# Questions at a helical interface: a minibinder against an araC/xylS-type domain

The target is an HTH araC/xylS-type domain-containing protein from Niastella. Domains of this family typically bind DNA.

Target sequence: MNDIQFSREDVQLFHAIRGKVEKEFKEKLPYTSLVRTFCVNDHELRHGFVHFFGQTIRDYQEELRMQYACELMQANPGMSMQEVAFEAGYNERSTFYRAFSRLRRMTPGEWKRRNIKSK

Starting binder, 93 residues: MSPKLRSTKEAVLGQLEALRRLVEGAPSLTGAQREETIAFLAEQAENAREARTLGEVKDALEDGRMKVRLAAPELEPAVDALYRRFLEDQARQ

Structure prediction before any mutation:
Amino acid sequence: MNDIQFSREDVQLFHAIRGKVEKEFKEKLPYTSLVRTFCVNDHELRHGFVHFFGQTIRDYQEELRMQYACELMQANPGMSMQEVAFEAGYNERSTFYRAFSRLRRMTPGEWKRRNIKSK
Amino acid sequence: MSPKLRSTKEAVLGQLEALRRLVEGAPSLTGAQREETIAFLAEQAENAREARTLGEVKDALEDGRMKVRLAAPELEPAVDALYRRFLEDQARQ
Repeated sequence: MNDIQFSREDVQLFHAIRGKVEKEFKEKLPYTSLVRTFCVNDHELRHGFVHFFGQTIRDYQEELRMQYACELMQANPGMSMQEVAFEAGYNERSTFYRAFSRLRRMTPGEWKRRNIKSK
Repeated sequence: MSPKLRSTKEAVLGQLEALRRLVEGAPSLTGAQREETIAFLAEQAENAREARTLGEVKDALEDGRMKVRLAAPELEPAVDALYRRFLEDQARQ
């Protein structure tokens, strides 16, 4: 079966779900909260989001956090990596470093050195 | 400098040197990849020596660990084992 049928209401629904993730990416976003808020079940939530956007909700959230981390480093070159991680929604330095390195394919420190003037 | 900052610097410098030795022995790396990774580890060692806070010292370690994992993924078990030892030592302080 090559096709999954989605209605116009489904398109609007999943864009609203993505909008919530974009607004709240720094916070814990439990799937139970999304399920309740948007009146979907867990299976519909997970499958629909991947269908429309090509990635999981969690992966999208991490990408938003990494984009924000990069913005913080550019705007605040003196901010420590622990502070950057905290502001981007991570409670632990190591979790931030693992996610950043996976998604950007370089370490946060390497990225900063390559992308931000030292003076 | 506080005794805790000093002991943490010593632990991190030891970790960075162990990571350097892993990279020198990694057959998967080209000469250029090896040189780049070792140079980056040396930068982190200098950052750790110059650090004024525990956070800055730990940032240097995290940068070094992740650089090695990116450059030579087959070293991940060894990198993780070194890190577990660091965490155990930190928990005892």

The site on the target is mostly helical, with M81, R93, S94, Y97, R98, S101, P108, G109, E110 and R113 in helices and R105, M106 and T107 in loops. It is rich in arginine, with E110 as an acidic spot and Y97 as an aromatic one. The binder meets it with helices 2 and 3. On helix 2, F40 rests against the target's E110 and E43 pairs with its R113. Helix 3 supplies D59, E62, D63, M66, K67 and L70.

Everything here, poses and outcomes alike, comes from structure prediction; nothing has been measured. "The template" means the best design so far, and each variant is compared with it.

## 1. K67→L

Q: K67 sits on the binder's helix 3, where it lies against the target's E110 and forms a salt bridge with it. Would K67→L help or hurt the predicted interaction with the target?

A: Hurt, and by a large margin. The model no longer settles on a confident placement for the binder, so L67 has no contacts to read. A likely reason is that leucine has no charge to offer E110. The template stays as it is.

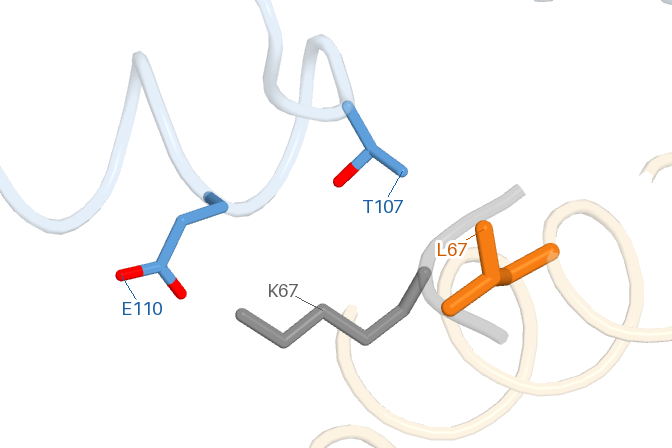
K67→L on the binder, old side chain gray and new one orange, with the target's T107 and E110 in blue. Throughout, dashed lines are the polar contacts of just the one model drawn; a bond that most other predictions lack is treated as absent in the text.

## 2. L70→N

Q: L70, further along helix 3, packs against the target's S101, R105 and M106. Before I put L70→N on the order sheet, tell me: is it predicted to hurt binding?

A: Yes, predicted binding suffers, though less severely than with the previous variant. N70 makes only slight contact with the target's S101, M106 and T107. Asparagine is smaller and polar, so it probably replaces leucine's greasy contact poorly. The template is unchanged.

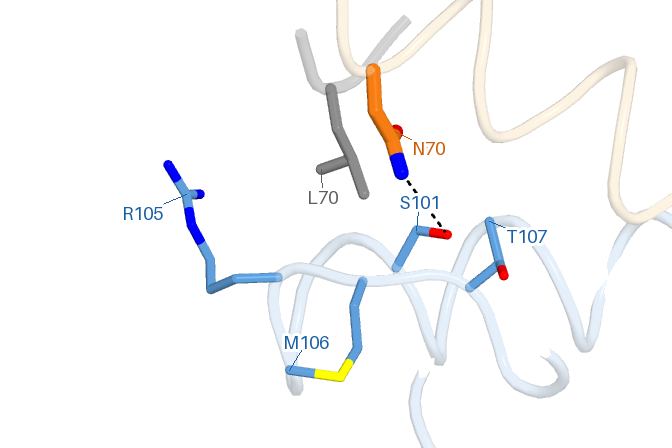
L70→N on the binder, with the target's S101, R105, M106 and T107.

## 3. E62→K/M66→I/K67→H

Q: Three helix 3 residues change together. E62 packs on the target's R93, S94 and Y97; M66 packs on Y97, R98 and T107; K67 pairs with E110. State how this triple replacement alters the modelled interaction.

A: It is greatly diminished, and no reliable pose emerges. One plausible contributor is E62→K, which sets a positive charge near the target's R93, but the three replacements can't be separated. The template stays.

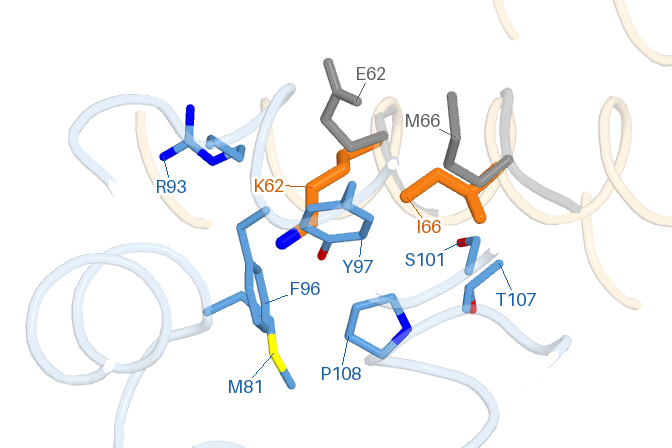
E62→K and M66→I, with the variant laid onto the earlier design's pose and the target's M81, R93, F96, Y97, S101, T107 and P108 drawn.

## 4. L70→V

Q: Back to L70 and its packing on the target's S101, R105 and M106. This time the replacement is also greasy, but shorter. What is the expected affinity change for the L70→V variant?

A: A decrease, and a large one. The prediction gives no trustworthy placement. Valine keeps the nonpolar character, so the loss of reach is a reasonable suspect. The template is kept.

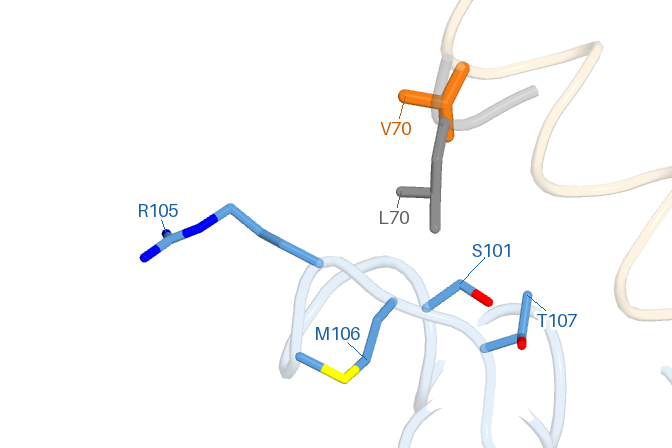
L70→V on the binder, with the target's S101, R105, M106 and T107.

## 5. E62→Q

Q: E62 lies against the target's R93, S94 and Y97. Glutamine is nearly the same size but carries no charge. Would E62→Q help or hurt the predicted interaction?

A: Help. Q62 keeps the same three neighbors, so the contacts themselves don't explain the gain. An uncharged polar side chain may simply suit this mixed patch, although losing a negative charge beside an arginine could have been expected to cost something. This variant becomes the template.

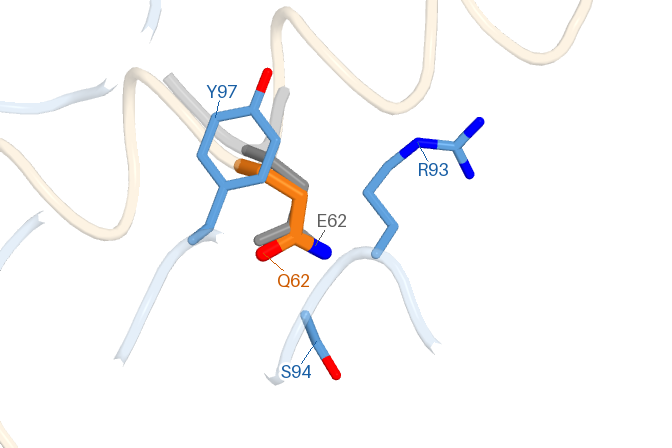
E62→Q on the binder, with the target's R93, S94 and Y97.

## 6. E36→D/D59→M/K67→S

Q: In the new template, E36 on helix 2 pairs with the target's R114 while sitting near the like-charged E110. On helix 3, D59 pairs with R93, and K67 pairs with E110 with R114 close by. Before I put E36→D/D59→M/K67→S on the order sheet, tell me: is it predicted to hurt binding?

A: Yes, badly. The binder has no dependable pose. D59→M and K67→S each remove a charge that had an opposite partner on the target, which probably matters, but the share of each replacement is unknown. The template stays.

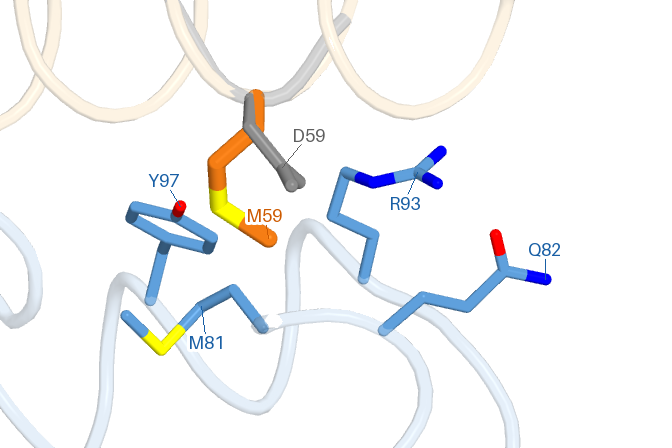
D59→M, with the variant laid onto the earlier design's pose and the target's M81, Q82, R93 and Y97 drawn.

## 7. F40→R/D59→A/D63→I

Q: F40 rests on the target's E110, and D59 pairs with its R93. D63 packs on Y97 and hydrogen-bonds to T107 and to the backbone of G109. State how F40→R/D59→A/D63→I alters the modelled interaction.

A: It is strongly diminished, again without a confident pose. Alanine can't pair with R93, and isoleucine's side chain can't hydrogen-bond, so lost polar contacts are the likelier cause. Which replacement does most harm can't be told. The template remains.

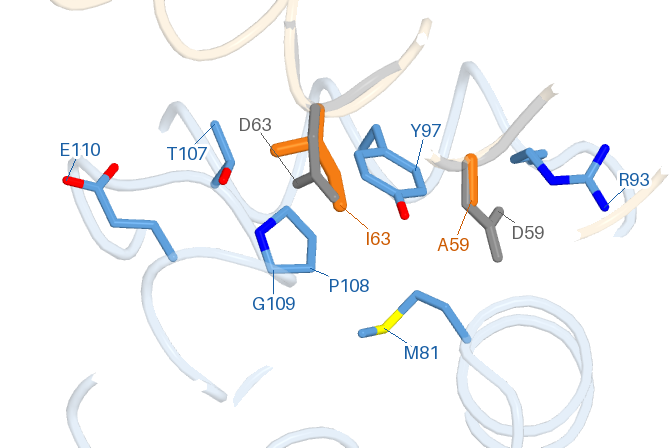
D63→I and D59→A, with the variant laid onto the earlier design's pose and the target's M81, R93, Y97, T107, P108, G109 and E110 drawn.

## 8. K58→Y

Q: K58, on helix 3, packs on the target's R93 even though both are positively charged. What is the expected affinity change for the K58→Y variant?

A: None to speak of. Y58 still packs on R93, now without the like charge. That relief might have been expected to help, but the prediction shows no clear benefit. The template is not replaced.

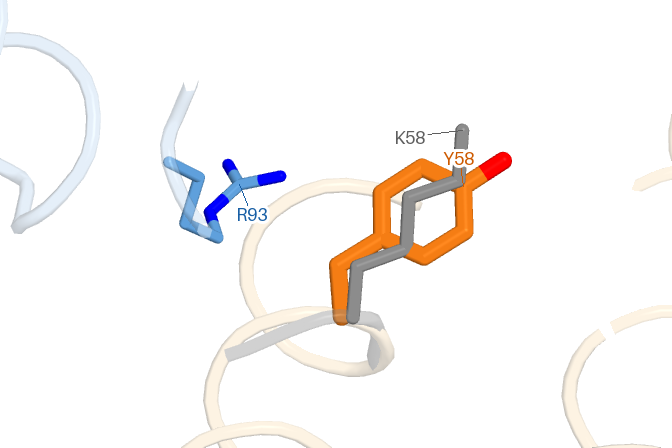
K58→Y on the binder, with the target's R93.

## 9. D59→Q/K67→R/L70→Q

Q: D59 pairs with the target's R93, K67 pairs with E110, and L70 packs on S101, R105 and M106. Would D59→Q/K67→R/L70→Q help or hurt the predicted interaction?

A: Hurt, by a wide margin, and the pose is lost. K67→R keeps its positive charge, so the loss of D59's charge and L70's greasy surface look like better suspects. That remains a guess, since the three arrive together. The template stays.

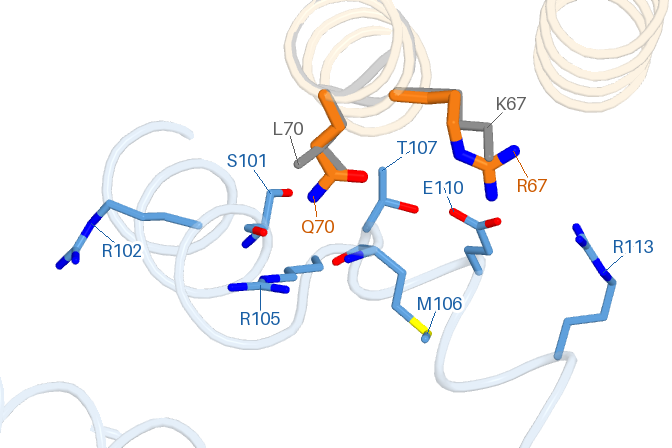
L70→Q and K67→R, with the variant laid onto the earlier design's pose and the target's S101, R102, R105, M106, T107, E110 and R113 drawn.

## 10. M66→F

Q: M66 sits mid-helix 3, packed on the target's Y97, R98 and S101. Before I put M66→F on the order sheet, tell me: is it predicted to hurt binding?

A: No, it is predicted to help. F66 keeps Y97 and R98 but gives up S101, while the binder's D59 gains packing on the target's M81. An aromatic ring is a natural companion for the tyrosine, which may be why it does well. This variant becomes the template.

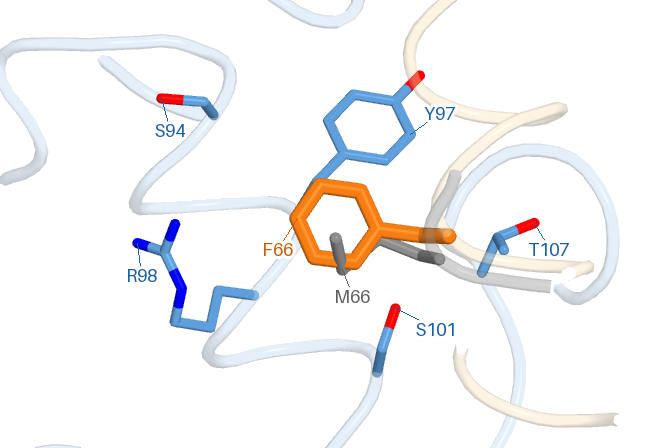
M66→F on the binder, with the target's S94, Y97, R98, S101 and T107.

## 11. K58→Y/D63→E/L87→K

Q: K58→Y returns, now in a different template, where K58 packs on the target's R93. D63 hydrogen-bonds to Y97, T107 and the backbone of G109, and also packs on Y97. L87, on helix 4, has no steady target contact. State how the triple replacement alters the modelled interaction.

A: It is enhanced. E63 keeps all of D63's contacts and adds packing on T107, Y58 stays on R93, and K87 still touches nothing steadily. F66 regains S101, while E36 loses its salt bridge with R114 and D59 its packing on M81. The longer acid may reach T107 better, but the gain belongs to the trio. This becomes the template.

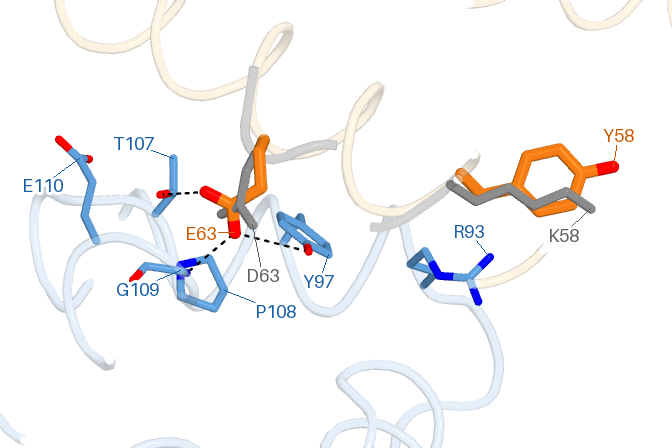
D63→E and K58→Y on the binder, with the target's R93, Y97, T107, P108, G109 and E110.

## 12. Q62→S/F66→L/Y83→W

Q: Q62 packs on the target's R93, S94 and Y97, and F66 on Y97, R98 and S101. Y83, on helix 4, only grazes S94. What is the expected affinity change for the Q62→S/F66→L/Y83→W variant?

A: A large decrease. S62 loses S94, L66 trades R98 for T107, and W83 has no steady contact. Elsewhere, Y58 comes off R93 and E63 loses its packing on T107, although D59 gains contact with M81. Smaller side chains at 62 and 66 probably cover less of the target, but the replacements aren't tested apart. The template stays.

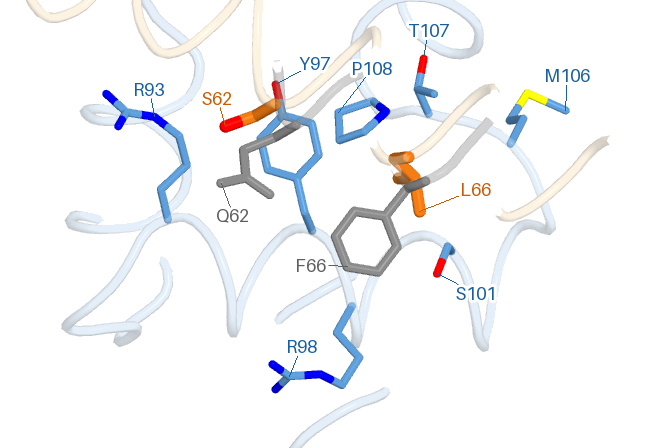
F66→L and Q62→S on the binder, with the target's R93, Y97, R98, S101, M106, T107 and P108.

## 13. E17→R

Q: E17 is on helix 1, with no steady contact to the target. Would E17→R help or hurt the predicted interaction?

A: Neither, really. R17 has no steady contact either, so even a reversal of charge seems to matter little this far from the interface. The template is unchanged.

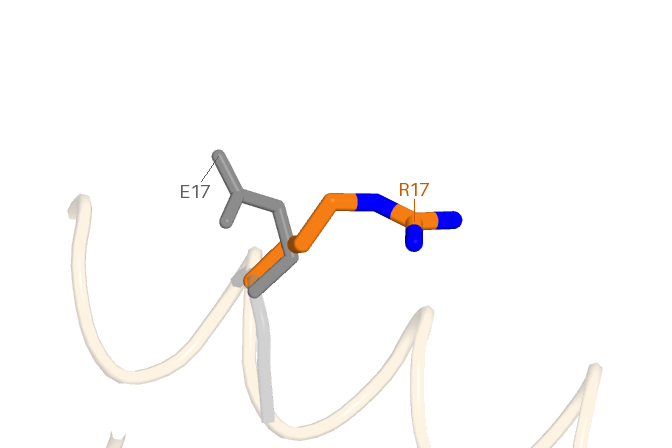
E17→R on the binder, with no target residue close enough to be drawn.

## 14. L70→F

Q: L70 still packs on the target's S101, R105 and M106. Before I put L70→F on the order sheet, tell me: is it predicted to hurt binding?

A: Yes, predicted binding weakens. F70 keeps R105 but loses S101 and M106. The bulkier, rigid ring probably fits this spot less well than leucine does. The template stays.

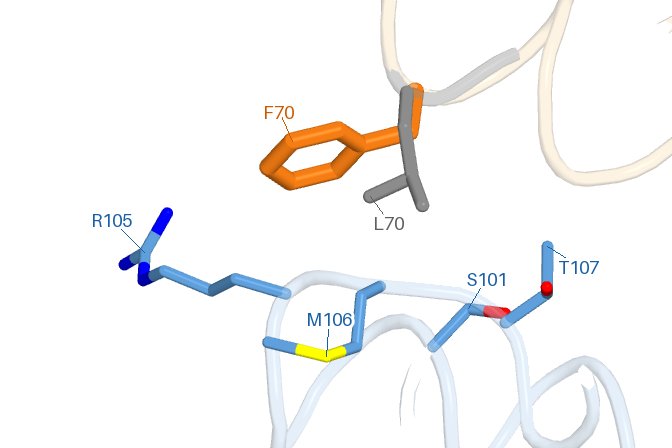
L70→F on the binder, with the target's S101, R105, M106 and T107.

## 15. E43→D/D59→H/Q62→M

Q: E43, on helix 2, pairs with the target's R113, D59 pairs with R93, and Q62 packs on R93, S94 and Y97. State how E43→D/D59→H/Q62→M alters the modelled interaction.

A: It is greatly diminished, and the binder docks differently. D43 has no steady contact, H59 only brushes the target's Y68, L72, N76 and E87, and M62 packs on Y68, E71, L72 and A75. Weakened charge pairing with R93 and R113 may have loosened the original pose, though no single replacement can be blamed. The template is kept.

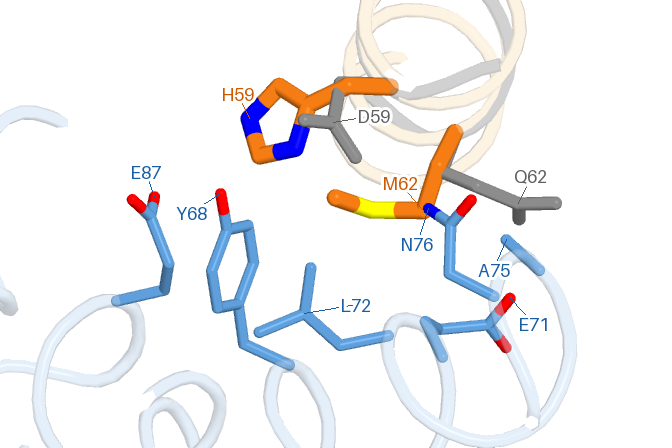
Q62→M and D59→H, with the old binder laid onto the new pose and the target's Y68, E71, L72, A75, N76 and E87 drawn.

## 16. E63→M

Q: E63 hydrogen-bonds to the target's Y97, T107 and the backbone of G109, and packs on Y97 and T107. What is the expected affinity change for the E63→M variant?

A: A large decrease, with no confident pose. Methionine is long enough to pack but has no acid group to hydrogen-bond with, which likely accounts for the fall. The template stays.

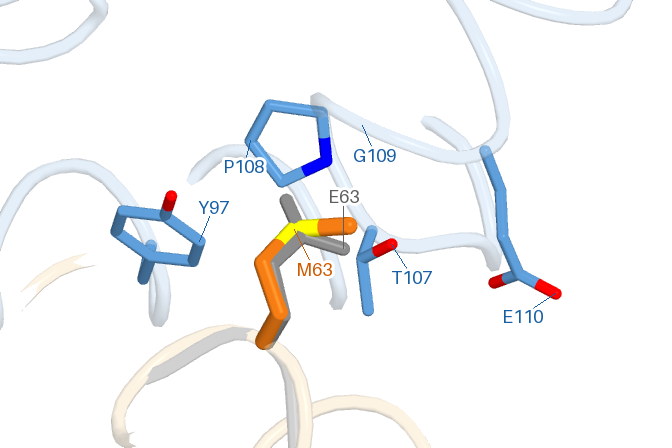
E63→M, with the variant laid onto the earlier design's pose and the target's Y97, T107, P108, G109 and E110 drawn.

## 17. F66→Y

Q: F66 packs on the target's Y97, R98 and S101. Tyrosine keeps the ring and adds a hydroxyl. Would F66→Y help or hurt the predicted interaction?

A: Neither, to any clear degree. Y66 touches the same three residues, so the ring probably does the work and the hydroxyl adds little. The template stays.

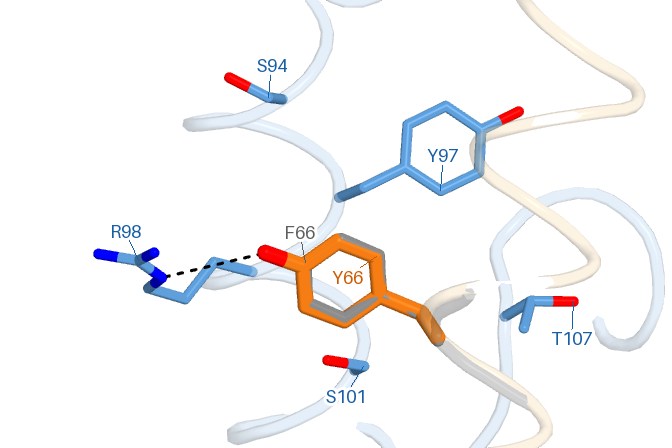
F66→Y on the binder, with the target's S94, Y97, R98, S101 and T107.

## 18. E63→L

Q: E63 is replaced again, with its hydrogen bonds to the target's Y97, T107 and G109 backbone at stake. Before I put E63→L on the order sheet, tell me: is it predicted to hurt binding?

A: Yes, severely, and the pose is no longer confident. Like methionine, leucine is greasy and can't replace the acid's hydrogen bonds, the probable reason here too. The template stands.

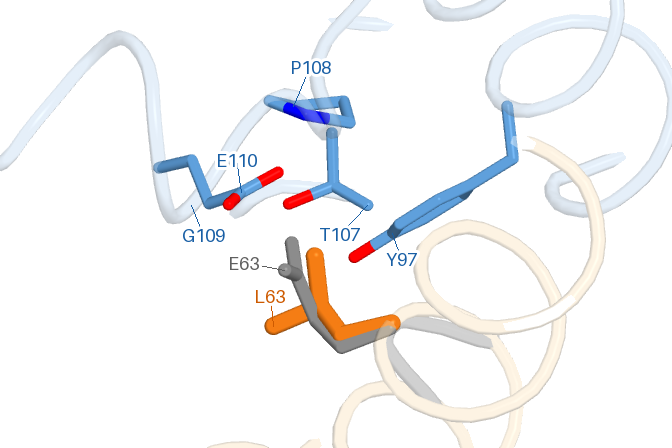
E63→L, with the variant laid onto the earlier design's pose and the target's Y97, T107, P108, G109 and E110 drawn.

## The best design and what the target wants

The best design overall is the K58→Y/D63→E/L87→K variant, which also carries E62→Q and M66→F. It is predicted to be far better than the start.

Final binder: MSPKLRSTKEAVLGQLEALRRLVEGAPSLTGAQREETIAFLAEQAENAREARTLGEVYDALQEGRFKVRLAAPELEPAVDALYRRFKEDQARQ

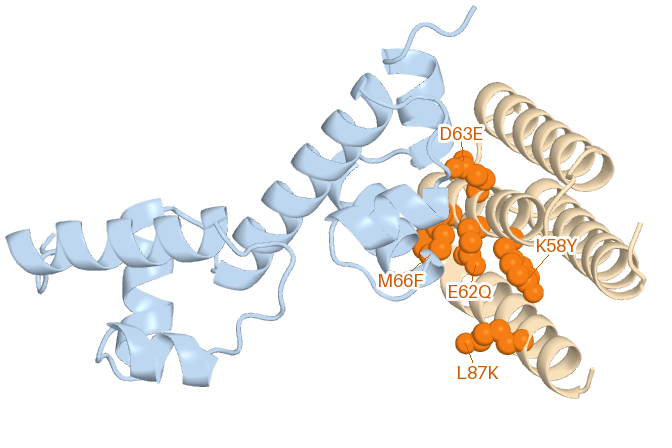
The whole final complex, target pale blue and binder pale orange, with the side chains that differ from the start as orange spheres.

The predictions favor a helix 3 that alternates charge, polarity and grease to match the target. Position 63 wants an acid, to hydrogen-bond with Y97, T107 and the G109 backbone; methionine and leucine each fail there alone. Glutamate stands in the best design, but its edge over aspartate was never isolated. Position 66 favors an aromatic ring against Y97 and R98: phenylalanine improves on methionine, and tyrosine does about as well.

Position 70 wants leucine itself. Asparagine, valine and phenylalanine all do worse alone, so both greasiness and size seem to count beside S101, R105 and M106. Position 67 wants lysine for E110; leucine fails alone, while histidine, serine and arginine were tried only in losing combinations. Position 62 favors glutamine over glutamate next to R93, S94 and Y97, for reasons the contacts leave open.

Other advice is more tentative. Keeping D59 opposite R93 and E43 opposite R113 looks prudent, since every variant that changes either fares far worse, but always with other replacements alongside. F40 and E36 rest on similarly mixed evidence. Position 58 tolerates lysine or tyrosine against R93, and position 17, away from the interface, seems free to vary. Above all, avoid greasy side chains at 63 and anything but leucine at 70.